The target is a reverse transcriptase RNase H-like domain-containing protein from lamiids, possibly just one domain of it.

Target sequence: MKPPVLVAPVPGRPLILYVAAQERSIGILFAQKNDEGKENALYYLSRTMMPNELKYSPIEKLCLALIFSIQKLKHYFQSHSIHLVSKANPLKYVMEKPVL

Starting nanobody, numbered sequentially along the chain: EVQLVESGGGLVQPGGSLRLSCAASDYTSSIYPMGWYRQAPGKGREFVAAILRAGNTFYADSVKGRFTISRDNSKNTVYLQMNSLRAEDTAVYYCAAGEKDGGGFKYWGQGTQVTVSS

Computed backbone of the complex, before any changes:
Amino acid sequence: MKPPVLVAPVPGRPLILYVAAQERSIGILFAQKNDEGKENALYYLSRTMMPNELKYSPIEKLCLALIFSIQKLKHYFQSHSIHLVSKANPLKYVMEKPVL
Amino acid sequence: EVQLVESGGGLVQPGGSLRLSCAASDYTSSIYPMGWYRQAPGKGREFVAAILRAGNTFYADSVKGRFTISRDNSKNTVYLQMNSLRAEDTAVYYCAAGEKDGGGFKYWGQGTQVTVSS
């Protein structure tokens, strides 16, 4: 059987956003549960960090990954509820700091 | 074009372990995002794990803590170490690859069967 093409997100169903950061890179993966409750990955993004970003703390690097996803995939954030999955909570960190 | 060949599937008892391999051909010194999906008979395809070009790893909740994805860049090979296997892990496991910096997984292997039964 031919593998399916990229699956569009189902409207009205939440998206699951995974974020991860390594020493020199950030990555994200969007998934959505199918009708059976199983996760299906829809889209990924990654990039290496710029020199000035390498000095960020681990939580700051996770915030960078979250911001990167918002900038690149704004449509998903505007059209779906997003459930964030991360080792630490970058949303709490960003909400507690006055500067973004 | 990328061609993917999975190996390492088989029959195993509950609680056992298997290690799947996926070799990517036609990759020339490039490191691409790769992942594993699985599909049980009559079910939809399910995401299992992914490793992105720069080494970021992601796991579905159903396998987190039991499965580990890794990559040997010198061989253009990705591995899935599956521990503490359960009957619900029975499926055909597909290796997948995508474009370097982002997108969906476009390239798929033919699959390797994993069967967990006593």

All structures and binding outcomes here were computed rather than measured.

## Candidate 1: Gly98→Tyr

Under Gly98→Tyr, the predicted affinity of the nanobody fell sharply. The glycine, in CDR3, had only grazed the target's Tyr44, and with tyrosine the complex could not be modelled reliably. There may have been no room for a ring there. The starting design remained the current lead.

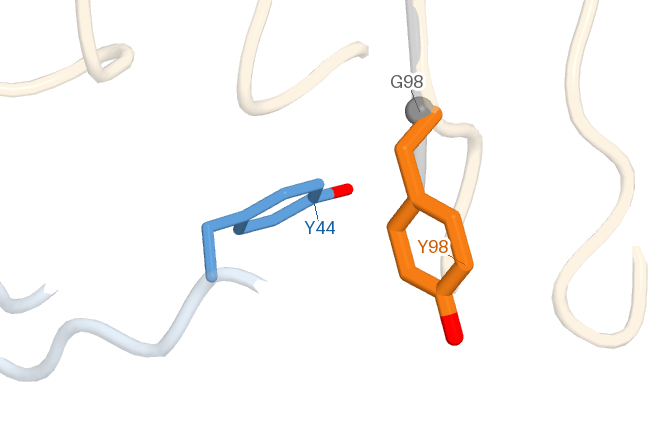
Gly98→Tyr laid onto the earlier design's pose near target Tyr44, with the old side chain gray, the new one orange and target residues blue. These views use one predicted model apiece and draw its polar contacts as dashes; the text counts only contacts that most of the models share.

## Candidate 2: Asn56→Leu

For Asn56→Leu, predicted binding to the target was higher. In CDR2, the asparagine had rested against the target's Gly27, whereas leucine spread across Ala20, Ala21, Gln22, Ser25 and Ile26. A nonpolar side chain probably covered this patch of mostly small residues better than an amide did. The backbone of framework Asp61 also gained a hydrogen bond to the target's Glu39. This candidate became the current lead.

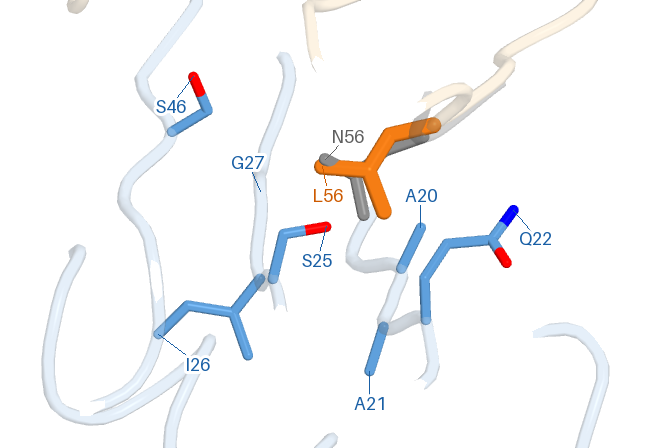
Asn56→Leu beside target Ala20, Ala21, Gln22, Ser25, Ile26 and Gly27.

## Candidate 3: Phe105→Pro

The Phe105→Pro variant's modelled grip on the target was far looser than before. The CDR3 phenylalanine had leaned against the target's Tyr44, and the variant had no dependable placement. Proline removes the aromatic ring and restricts the backbone, and either could have been responsible.

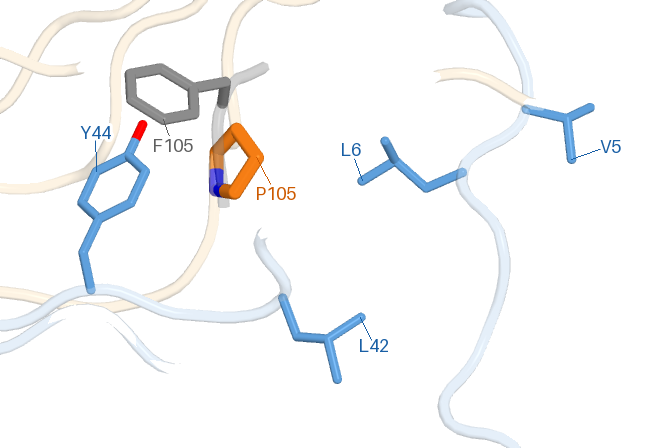
Phe105→Pro near target Val5, Leu6, Leu42 and Tyr44.

## Candidate 4: Phe58→Ile

Under Phe58→Ile, computed affinity dropped steeply. This CDR2 ring had lain across two target strands, touching Tyr18, Val19, Ala20, Ile28 and Leu29. With isoleucine, no trustworthy arrangement emerged. Both residues are hydrophobic, so the loss probably reflected the ring's reach and flat shape.

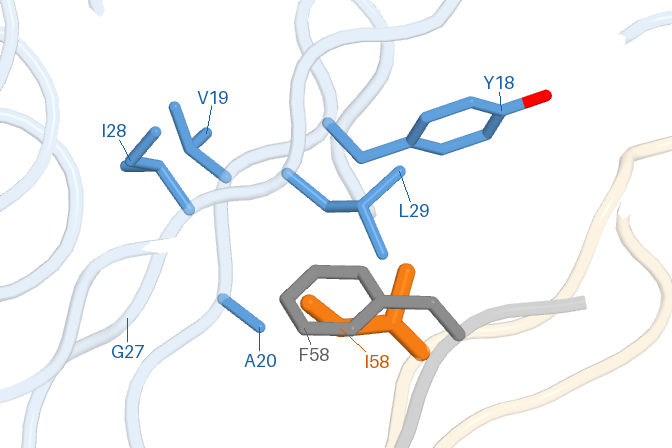
Phe58→Ile among target Tyr18, Val19, Ala20, Ile28 and Leu29.

## Candidate 5: Tyr107→Phe

For Tyr107→Phe, predicted binding was essentially steady. Neither ring at this CDR3 position made lasting contact with the target, so the hydroxyl apparently contributed little to the interface. The current lead kept its tyrosine.

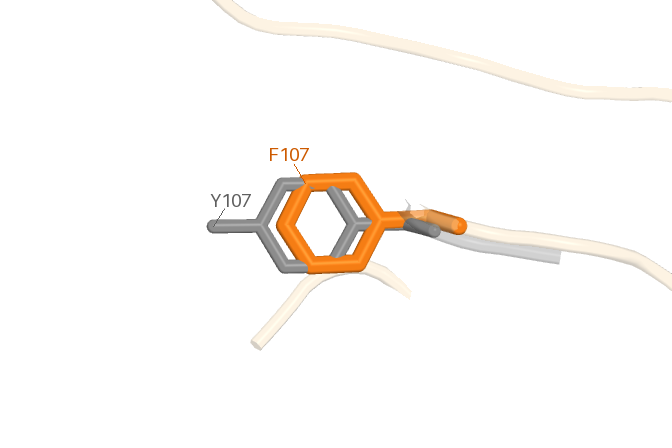
Tyr107→Phe, with no target residue close enough to be drawn.

## Candidate 6: Asp101→Glu

The Asp101→Glu variant's predicted grip was looser than before. The CDR3 aspartate had formed a main-chain hydrogen bond with the backbone of the target's Ser46, while glutamate merely brushed Leu45 and Ser46. Since the charge was unchanged, the extra length may have disturbed the loop shape that supported this bond. Aspartate stayed.

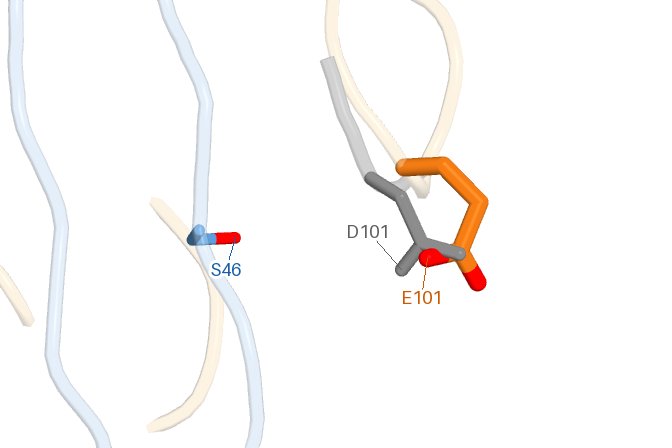
Asp101→Glu next to target Ser46.

## Candidate 7: Gly98→Glu

Under Gly98→Glu, expected affinity moved a long way down. Where the CDR3 glycine had just skimmed the target's Tyr44, glutamate left the binding geometry uncertain. An acid had now fared as poorly as an aromatic ring, which suggested a problem of space or backbone shape more than of charge.

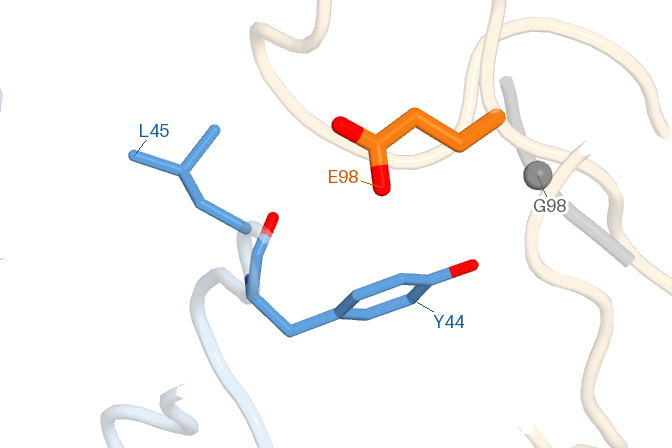
Gly98→Glu near target Tyr44 and Leu45.

## Candidate 8: Pro33→Val

For Pro33→Val, computed binding was much lower. The proline, in CDR1, had sat against the target's Tyr44, and the valine variant could not be positioned with any certainty. The two are similar in size, so proline probably mattered for its rigidity or for the way its ring met the tyrosine.

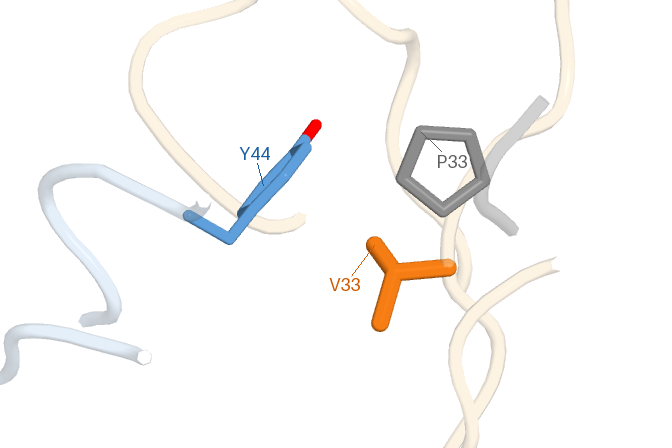
Pro33→Val beside target Tyr44.

## Candidate 9: Gly104→Pro

The Gly104→Pro variant's modelled grip was tighter than before. This CDR3 glycine had made only glancing contact with the target's Leu6, Leu42 and Tyr44, but proline settled against Leu6 and Tyr43. It added nonpolar surface and may also have stiffened the loop beside the nanobody's Gly103, which bonded to the target's backbone. The replacement joined Leu56 in the current lead.

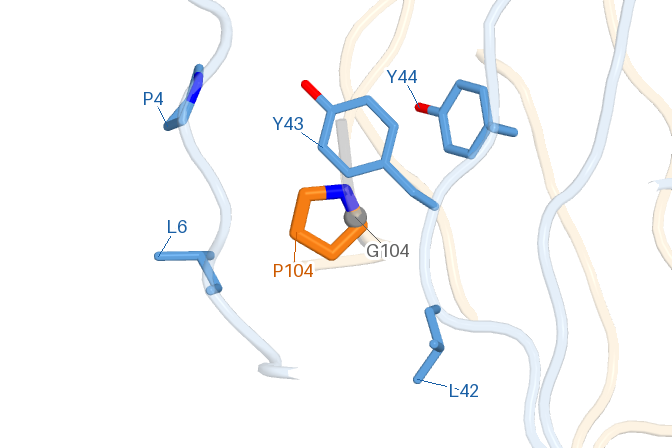
Gly104→Pro among target Leu6, Leu42, Tyr43 and Tyr44.

## Candidate 10: Ala54→Gly

Under Ala54→Gly, predicted affinity moved upward. Both residues at this CDR2 position lightly brushed the target's Gln22 and Ser25, so the contacts did not explain the gain. Glycine may have let the loop turn with less strain. It was carried into the current lead alongside Leu56 and Pro104.

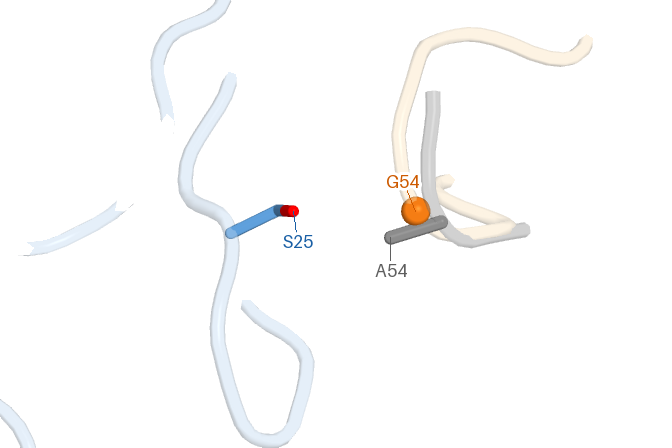
Ala54→Gly next to target Ser25.

## Candidate 11: Gly103→Arg

For Gly103→Arg, expected binding was far lower. The CDR3 glycine had been hydrogen-bonded, backbone to backbone, with the target's Tyr44, and arginine gave no reliable model of the complex. So close an approach to a strand probably left little room for a long, charged side chain.

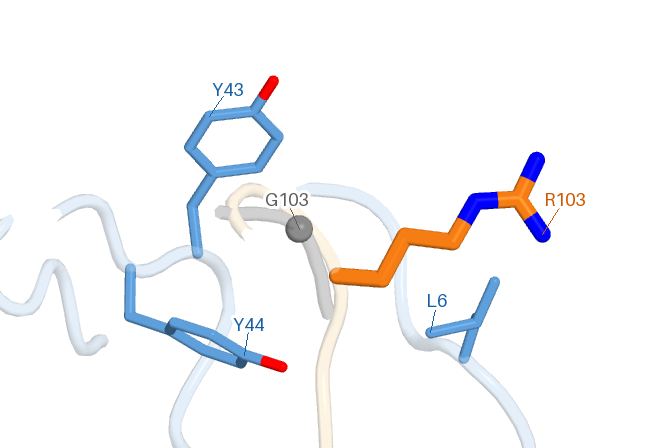
Gly103→Arg near target Leu6, Tyr43 and Tyr44.

## Candidate 12: Arg53→Leu

The Arg53→Leu variant's predicted grip was hardly tighter or looser than before. In CDR2, arginine had lain along the target's Ser46 and Arg47, whereas leucine only grazed Ser25. Meanwhile the backbone of the nanobody's Gly54 gained a hydrogen bond to Ser25, perhaps offsetting the loss. The current lead retained arginine.

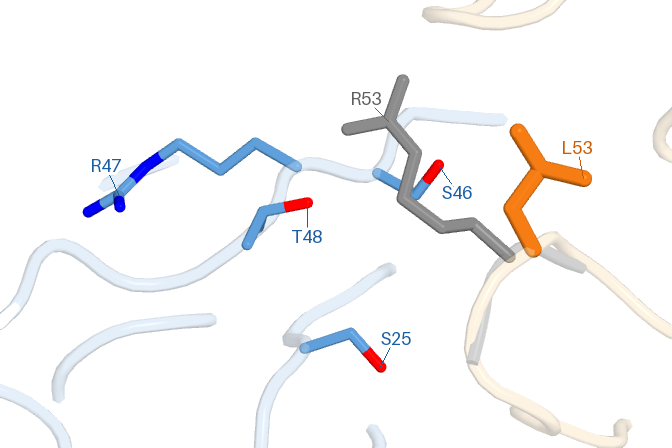
Arg53→Leu near target Ser25, Ser46, Arg47 and Thr48.

## Candidate 13: Phe105→Trp

Under Phe105→Trp, modelled affinity declined. Tryptophan still met the target's Tyr44, as phenylalanine had. In the framework, Tyr37 gained contact with the target's Ala41, but Asp61 lost its hydrogen bond to Glu39. The larger CDR3 ring may have shifted the nanobody on its site, and phenylalanine was kept.

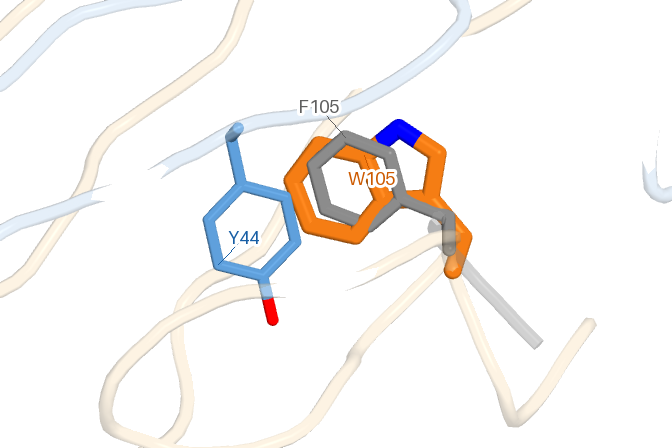
Phe105→Trp against target Tyr44.

## Candidate 14: Phe58→Tyr

For Phe58→Tyr, predicted binding was lower. The CDR2 ring still touched the target's Tyr18, Ala20, Ile28 and Leu29, and it added hydrogen bonds to the backbone of Gly27 and Ile28, but contact with Val19 was gone. Those bonds apparently did not repay the cost of fitting a hydroxyl into a largely nonpolar site.

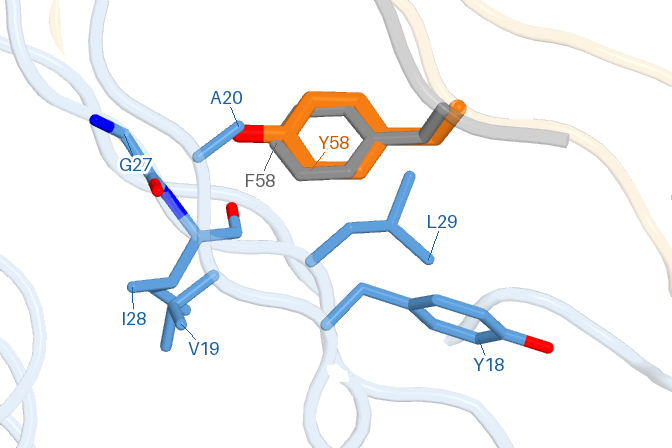
Phe58→Tyr among target Tyr18, Val19, Ala20, Gly27, Ile28 and Leu29.

## Candidate 15: Phe58→Leu

The Phe58→Leu variant's computed grip was much looser than before. Leucine reached the target's Tyr18 and Leu29 but gave up Val19, Ala20 and Ile28. Although the nanobody's Arg53 picked up the target's Thr48, framework Phe47 lost Asn40 and Asp61 lost its bond to Glu39. As with isoleucine, an aliphatic side chain seemed unable to fill the ring's place.

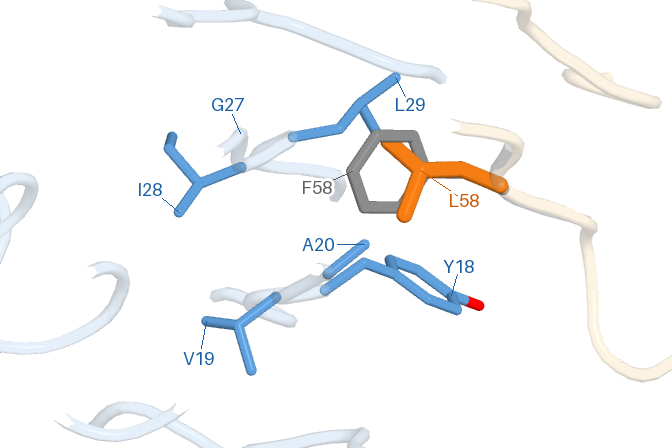
Phe58→Leu among target Tyr18, Val19, Ala20, Ile28 and Leu29.

## Candidate 16: Leu56→Phe

Under Leu56→Phe, predicted affinity fell markedly. Phenylalanine kept all of leucine's target neighbours and added Gly27. Elsewhere, however, the nanobody's Arg53 came away from the target's Arg47, and the hydrogen bonds from Asp61 to Glu39 and from Asp101 to Ser46 disappeared. The bulkier ring probably propped CDR2 up and unseated other parts of the interface, so leucine stayed.

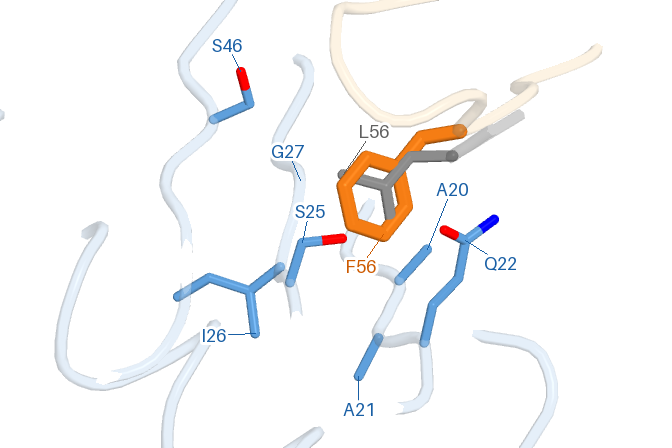
Leu56→Phe beside target Ala20, Ala21, Gln22, Ser25, Ile26 and Gly27.

## Candidate 17: Pro104→Lys

For Pro104→Lys, modelled binding was lower. Lysine preserved contact with the target's Tyr43 but lost Leu6. A flexible, charged side chain presumably offered neither the compact nonpolar surface of proline nor its restraint on CDR3. The current lead kept proline.

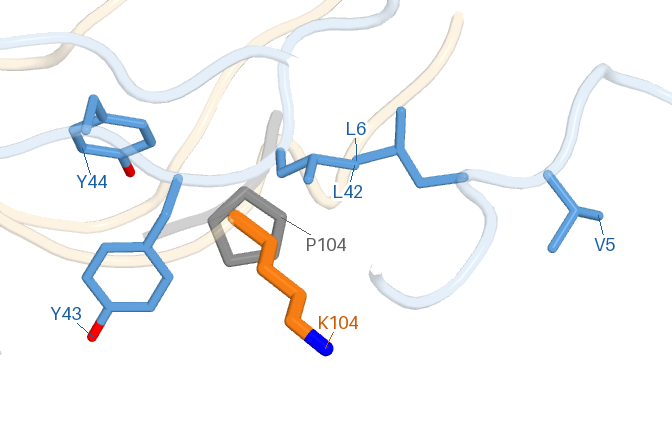
Pro104→Lys near target Leu6, Leu42, Tyr43 and Tyr44.

## Candidate 18: Gly98→Val

The Gly98→Val variant's expected grip was far looser than before. Glycine's faint contact with the target's Tyr44 again gave way to a complex that could not be placed reliably. Even a modest nonpolar side chain was poorly tolerated, suggesting that CDR3 needed the space or backbone freedom that glycine provided.

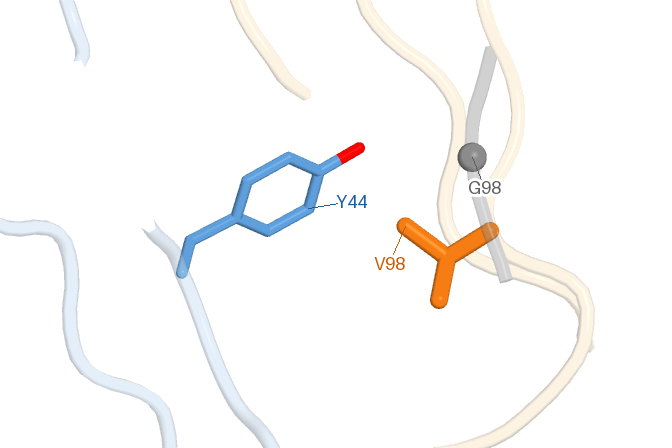
Gly98→Val near target Tyr44.

## The final design

The best design overall was candidate 10, which combined Asn56→Leu, Gly104→Pro and Ala54→Gly. Its predicted binding was far better than that of the starting nanobody, although its interface was modelled with only moderate confidence.

Final sequence: EVQLVESGGGLVQPGGSLRLSCAASDYTSSIYPMGWYRQAPGKGREFVAAILRGGLTFYADSVKGRFTISRDNSKNTVYLQMNSLRAEDTAVYYCAAGEKDGGPFKYWGQGTQVTVSS

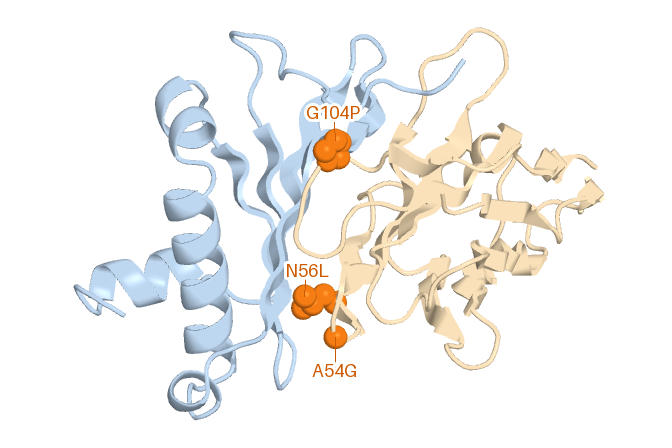
The final complex, with the target pale blue, the nanobody pale orange and the side chains that differ from the start as orange spheres.

## What this target wants

The predictions favor a binder that follows the target strand from Tyr43 to Ser46. The nanobody's Gly103 and Asp101 made backbone hydrogen bonds with Tyr44 and Ser46, while Pro33, Leu52 and Phe105 gathered around Tyr44. This region appears to call for glycine at 98 and 103, proline at 33, the shorter acid at 101 and phenylalanine at 105. At 104, a compact, rigid proline suits the target's Leu6 and Tyr43.

In CDR2, the predictions favor nonpolar side chains of closely matched size: phenylalanine at 58 across the target's Tyr18 to Ala20, Ile28 and Leu29, leucine at 56 by Ala21 and Ser25, and a glycine nearby at 54. The framework also contributed, notably Phe47 against the target's Leu29, Asn40 and Ala41, though it was never varied. Positions 53 and 107 each tolerated the one replacement tried, without benefit.

The predictions argue against adding side chains at 98 or 103, enlarging the residues at 56, 101 or 105, and giving up the rings at 33, 58, 104 or 105. They also discourage a hydroxyl at 58, where, as with the larger ring at 56, new local contacts came with a poorer predicted fit overall.